Mutations in a nanobody directed at an SCP2 domain-containing protein

The nanobody covered a largely helical surface of the target, an SCP2 domain-containing protein, where exposed nonpolar side chains lay beside basic ones. All structures and binding outcomes described here were computed from models, and none was measured.

Target sequence: MPADDANPATMEPREFALLVKNTPTSELRRMMRGEKRTAVLDELFARMPSVFRAERARGLEAVVHWNVGDRPDGGTDVYELVISGGRCAISARPDREPGLTLTLGAVDFLQLVTGNAHALALVMRGKMRTKGDLALTAKFPSLFDIPRAGRPAAGSA

Starting nanobody: EVKLVESGGGLVQPGGSLRLSCAASGSGSSLELMGWYRQTPGKQRDLVADILSGGDTDYGDSVKGRFTISRDNTKNTVYLQMNSLKPEDTAVYYCYGARYGEPKYWGQGTQVTVSS

Modelled complex:
Amino acid sequence: MPADDANPATMEPREFALLVKNTPTSELRRMMRGEKRTAVLDELFARMPSVFRAERARGLEAVVHWNVGDRPDGGTDVYELVISGGRCAISARPDREPGLTLTLGAVDFLQLVTGNAHALALVMRGKMRTKGDLALTAKFPSLFDIPRAGRPAAGSA
Amino acid sequence: EVKLVESGGGLVQPGGSLRLSCAASGSGSSLELMGWYRQTPGKQRDLVADILSGGDTDYGDSVKGRFTISRDNTKNTVYLQMNSLKPEDTAVYYCYGARYGEPKYWGQGTQVTVSS
Repeated sequence: MPADDANPATMEPREFALLVKNTPTSELRRMMRGEKRTAVLDELFARMPSVFRAERARGLEAVVHWNVGDRPDGGTDVYELVISGGRCAISARPDREPGLTLTLGAVDFLQLVTGNAHALALVMRGKMRTKGDLALTAKFPSLFDIPRAGRPAAGSA
Repeated sequence: EVKLVESGGGLVQPGGSLRLSCAASGSGSSLELMGWYRQTPGKQRDLVADILSGGDTDYGDSVKGRFTISRDNTKNTVYLQMNSLKPEDTAVYYCYGARYGEPKYWGQGTQVTVSS
């Protein structure tokens, strides 16, 4: 399936993760610079609460800003994640002061949220920049149950 | 402090092979990420390859399929097998390593020259 036809809203999460795994970076970048970018980002962020592991977030109060790059105009889209009271909420209209800001390109974001990249590896490889709470950055992957790309539906067992 | 020492550079003909090694030593010399960047005069350092202690690898587009990175965690050493070398691979190759929350560690660099 070409990346231009990808739509996470209509694909199974593992199917989308496999598409991201198997699609060349240049095609993913083209998709995320095109008209589908906003719908893809909105859907992927909207899924975060449903995979949030509240039991891993006891006592955690955090405001996280996600700055996702690779926009055609050179800017970023900002999504606000608020963790409070064992819940998380997402907004495309940030209005709170963040304790942690994460900045990465859209392709690296796709790899991250589909389990094709690890957050700390992205930081160590210079692909994701962090500002603020370093301890929260290290804990962040454990807070979410990310669908795996490595098992196609036909080969699962 | 961690110290990185490269070896294995040199002059090779196009189509040839070289194997680079980089050993980490010093206090806390175990590094989560080890790898190689390269630099030609007047350009920024570009990723060649890196490898996490668990074996996950990343490669630059221009070397994928020709270069193989590996590591021996008991020796704190990373290796770069470079096959099918091209003149465009001529550069200074820098070993690099990282742990989360620490500045990156860099080696001194070793020259690789691919020329007839």

Residues were numbered sequentially along each chain, without an antibody numbering scheme. In the starting model, binder E32 and L33 in CDR1 lay against target M124, while D50 and D56 in CDR2 formed salt bridges with target R125. Binder D58 paired with target K127, and Y100 in CDR3 rested on a mostly nonpolar patch. Each round mutated the running best, initially this starting nanobody.

Round 1. Our calculations indicated that R99K with Y100F, both in CDR3, was about neutral toward complex formation. Lysine grazed target M124 as arginine had. Phenylalanine kept the tyrosine's packing on target L120, V123, L134, T137 and A138 but, lacking a hydroxyl, lost the hydrogen bond to the L134 backbone. That bond appeared dispensable here. The starting design remained the running best.

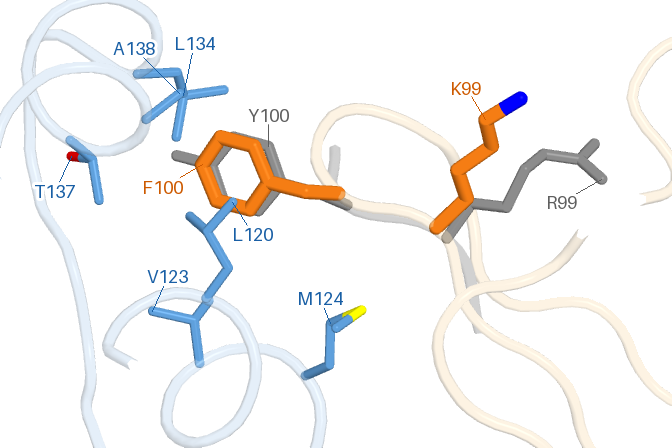
Y100F and R99K near target L120, V123, M124 and L134, with old side chains in gray, new ones in orange and target residues in blue. Here and below, any dashes link polar atoms that lie close in one sampled model; the text follows the consensus of the predictions, so the two can differ.

Round 2. The CDR3 variant K104Q gave a predicted loss of affinity. The lysine had made only marginal contact with target M124, yet with neutral glutamine in its place the binder could not be positioned reliably. So slight a contact did not explain the loss, and the mutation was dropped.

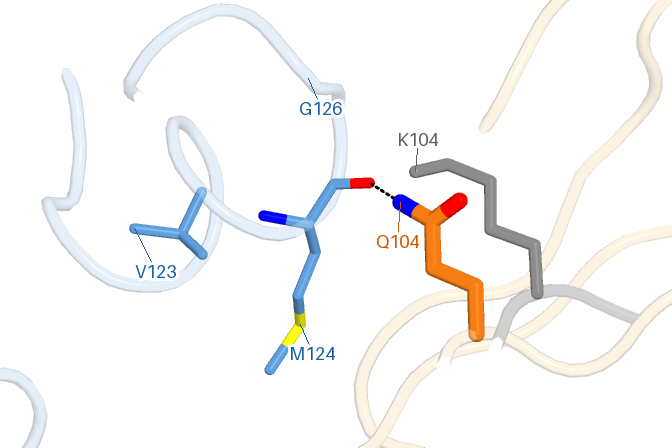
K104Q beside target V123, M124 and G126.

Round 3. The binder was changed by D56W in CDR2, and predicted binding was enhanced. The aspartate's salt bridge to target R125 gave way to tryptophan packing on target loop residues A117, H118 and R148, where a broad ring could plausibly bury more surface. Elsewhere, framework L47 met target R125, framework D61 hydrogen-bonded to the target T25 backbone, and binder L52 gained target L120, while Y100 left L120 and T137. D56W was carried forward.

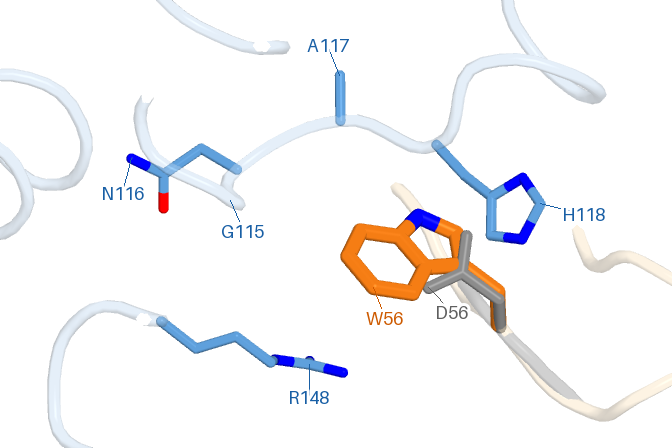
D56W with target A117, H118 and R148, the old binder laid onto the new pose.

Round 4. For the binder carrying A98I and K104R in CDR3, modelled association was disfavored relative to the running best. Isoleucine lay on target M124, as alanine had. In the W56 design, K104 had packed on target R125 and hydrogen-bonded to its backbone, whereas arginine only brushed M124 and R125. Binder L47 also lost R125, and Y100 lost target V123 and T130. These losses may have outweighed added packing of binder D61 on target T25. Neither mutation was kept.

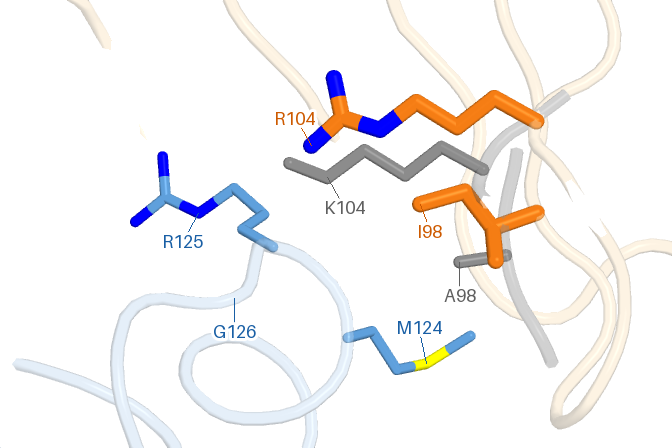
K104R and A98I near target M124, R125 and G126.

Round 5. L52F with the reversion W56D, both in CDR2, was calculated to disfavor complex formation. Phenylalanine covered the same target residues as leucine: H118, L120 and A121. Aspartate abandoned the tryptophan's loop site and returned to target R125. The pose shifted, restoring the salt bridge from binder D58 to target K127 but breaking the L47 contact with R125 and the D61 bond to the T25 backbone. Loss of the tryptophan was the likely cause, although L52F was not isolated. The running best stood.

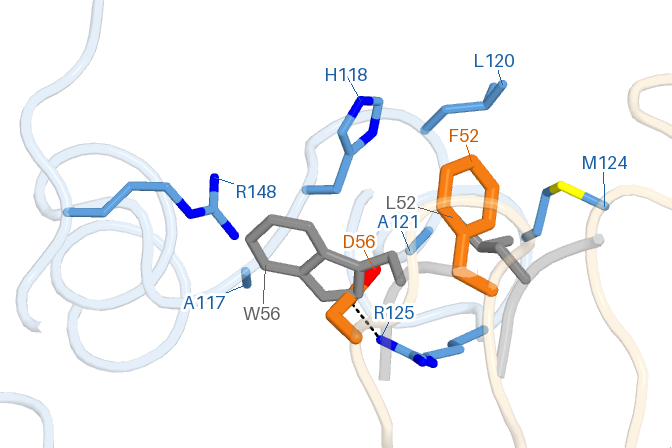
W56D and L52F among target A117, H118, L120, A121, R125 and R148.

Round 6. Combining W56D with Y100F lowered predicted affinity. Tyrosine had touched target V123 and hydrogen-bonded to T130, while phenylalanine spread over L120, V123, T137 and A138. The pose shifted again as D56 paired with target R125, and binder D61 lost its hydrogen bonds to target T25. Because Y100F had been tolerated in round 1, the result pointed once more to the missing tryptophan. W56 and Y100 were retained.

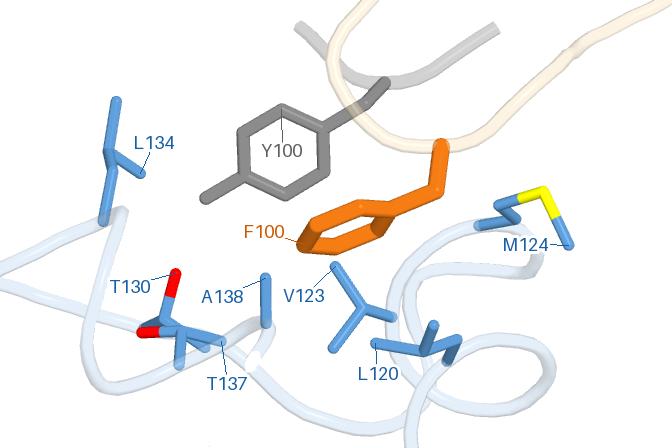
Y100F beside target L120, V123, T130, T137 and A138.

Round 7. The mutation L52G was introduced in CDR2, and a severe impairment of predicted binding followed. Leucine had rested on target H118, L120 and A121, and the glycine variant yielded no dependable pose. Removing the side chain probably left that surface uncovered and may also have loosened the binder loop. L52 was kept.

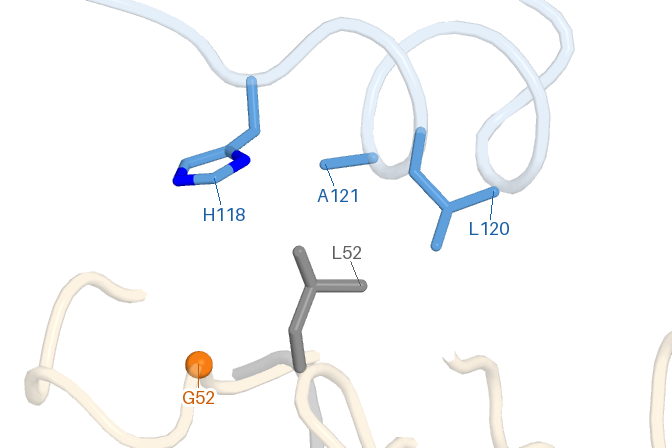
L52G opposite target H118, L120 and A121.

Round 8. With Y100L and K104Q in CDR3, computed association was favored over the running best. Leucine gave up the tyrosine's hydrogen bond to target T130 and packed on V123 and L134, nonpolar partners suited to an aliphatic side chain. Glutamine hydrogen-bonded to the target M124 backbone, replacing the lysine's bond to the R125 backbone. Binder L33 gained target A121, while L52 lost L120. Since K104Q alone had fared worse in round 2, its effect may have depended on W56 or L100. Both mutations were carried forward, with their shares unresolved.

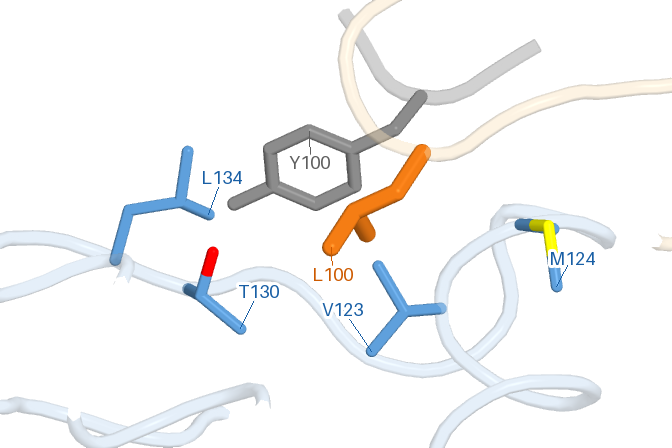
Y100L with target V123, M124, T130 and L134.

Round 9. Our calculations indicated that T57D in CDR2, together with A98V in CDR3, favored complex formation. Threonine had made no lasting target contact, but aspartate engaged target R148 through a salt bridge and a backbone hydrogen bond, placing an acid beside an arginine already contacted by binder W56. Valine stayed on target M124. Binder L52 regained target L120, whereas L33 lost A121 and L100 lost V123 and L134. The new charge pair offered the readiest explanation, and this double mutant became the running best.

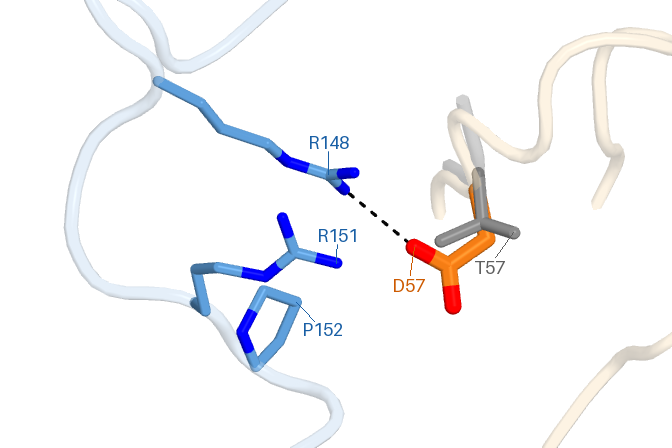
T57D near target R148, R151 and P152.

Round 10. The variant with L52R in CDR2 and Y96D in CDR3 showed a large predicted loss of affinity. No credible pose remained. Leucine had covered target H118, L120 and A121, while tyrosine had only skimmed R125. Arginine was probably ill suited to a largely nonpolar site flanked by basic residues, though replacing the tyrosine ring could also have disturbed the binder. Both mutations were discarded.

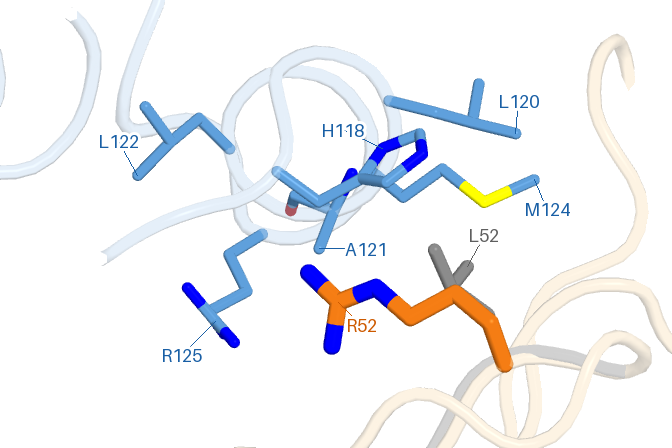
L52R near target H118, L120, A121 and R125, the variant laid onto the earlier design's pose.

Round 11. The binder was changed by the reversion D57T, which strongly impaired predicted binding. The salt bridge and backbone hydrogen bond to target R148 disappeared, and threonine found no stable partner. Because V98 was still present, this round isolated the contribution of the aspartate and suggested that it had driven the gain in round 9. D57 stayed.

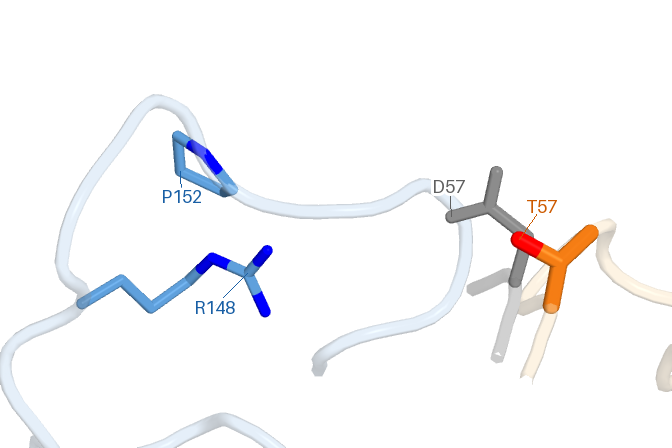
D57T beside target R148 and P152.

Round 12. For the binder carrying L33I in CDR1, modelled association was heavily disfavored. Leucine had packed on target M124, and the isoleucine variant could not be placed with confidence. The two side chains are isomers of similar hydrophobicity, so branching nearer the backbone may have spoiled the fit or the loop conformation. The running best was unchanged.

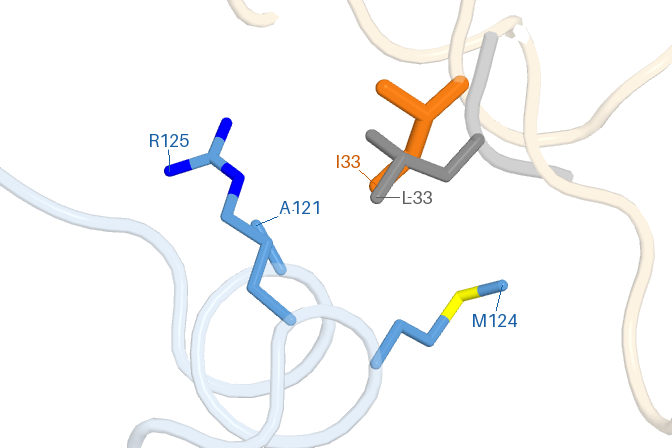
L33I opposite target A121, M124 and R125.

Round 13. D50N with D58R, both in CDR2, was calculated to disfavor complex formation sharply. In the running best, both aspartates formed salt bridges with target R125, and the variant had no trustworthy pose. Neutralizing one acid and reversing the charge of the other presumably turned attraction to this arginine into repulsion, but the two effects were not separated. Neither mutation was adopted.

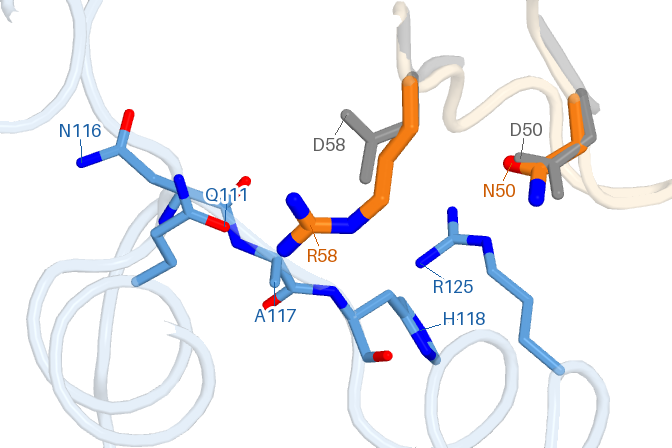
D58R and D50N around target H118 and R125, the variant laid onto the earlier design's pose.

Round 14. D58T in CDR2 with V98T in CDR3 produced a predicted gain in affinity. T58 still packed on target R125 and replaced the salt bridge with a hydrogen bond, while T98 lay on target M124 like the similarly shaped valine. Binder L100 recovered target V123, and L52 lost L120. With binder D50 still paired to R125, a second acid was apparently unnecessary. Neither threonine could be credited alone, and both were carried forward.

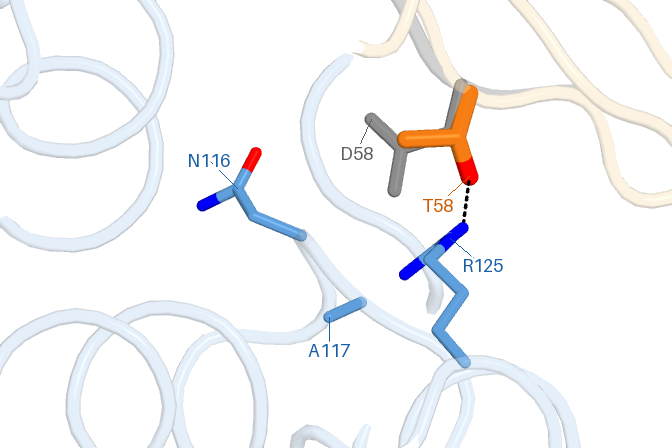
D58T with target N116, A117 and R125.

Round 15. The binder received L33F in CDR1 and L100I in CDR3, and predicted binding fell steeply. Phenylalanine contacted target A121 and M124, as leucine had. Isoleucine left target V123 for L120 and M124, and binder L52 regained L120. These modest rearrangements did not account for so large a loss, though round 12 had suggested that position 33 was sensitive to shape. Both leucines were retained.

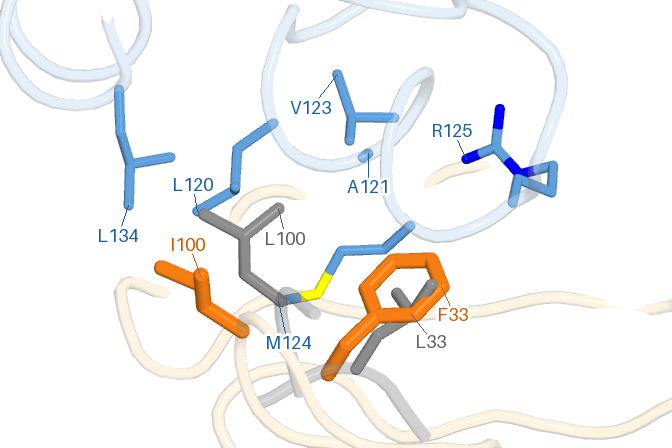
L33F and L100I among target L120, A121, V123 and M124.

Round 16. With D57Q in CDR2 and Q104E in CDR3, computed association was strongly disfavored relative to the running best. Q57 did not sustain the aspartate's bonds to target R148. E104 lost the hydrogen bond to the target M124 backbone, plausibly because a carboxylate cannot donate one as an amide can. Binder L100 also lost target V123. Round 11 suggested that removing D57 could suffice for the decline, leaving the share of Q104E uncertain. The pair was dropped.

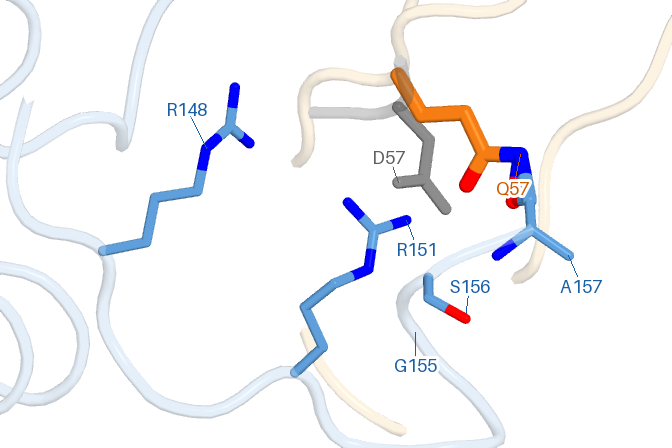
D57Q near target R148 and R151.

The best design overall came from round 14 and differed from the start by D56W, T57D, D58T, A98T, Y100L and K104Q. Its predicted binding was far better than that of the starting nanobody, and its interface was modelled with confidence.

Final nanobody: EVKLVESGGGLVQPGGSLRLSCAASGSGSSLELMGWYRQTPGKQRDLVADILSGGWDTYGDSVKGRFTISRDNTKNTVYLQMNSLKPEDTAVYYCYGTRLGEPQYWGQGTQVTVSS

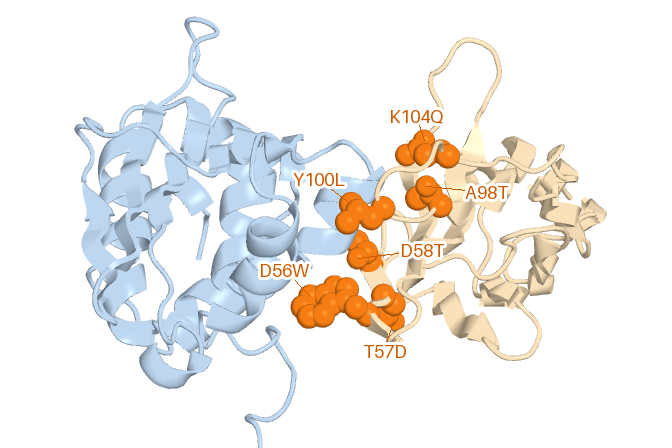
The final complex, with the target in pale blue, the binder in pale orange and side chains that differ from the start as orange spheres.

Against this target, the predictions favored a CDR2 combining nonpolar packing with well-placed acids. The clearest preferences were for tryptophan at binder position 56, spanning target G115, A117, H118 and R148, for aspartate at 57, paired with R148, and for leucine at 52, covering H118 and A121. Target R125 was met by an acid at binder 50, a small hydrogen-bonding threonine at 58 and framework L47, while framework D61 bonded to target T25.

Along the helix bearing target A121, V123 and M124, the models favored leucine at binder 33. Threonine at 98, leucine at 100 and glutamine at 104 also suited this surface, although each entered the running best alongside another mutation. The predictions argued against removing the ring at 56, the charge at 57 or the side chain at 52, and against reshaping L33 even conservatively. Arginine at 52 or 58 and glutamate at 104 also appeared best avoided, on the weaker evidence of paired mutations.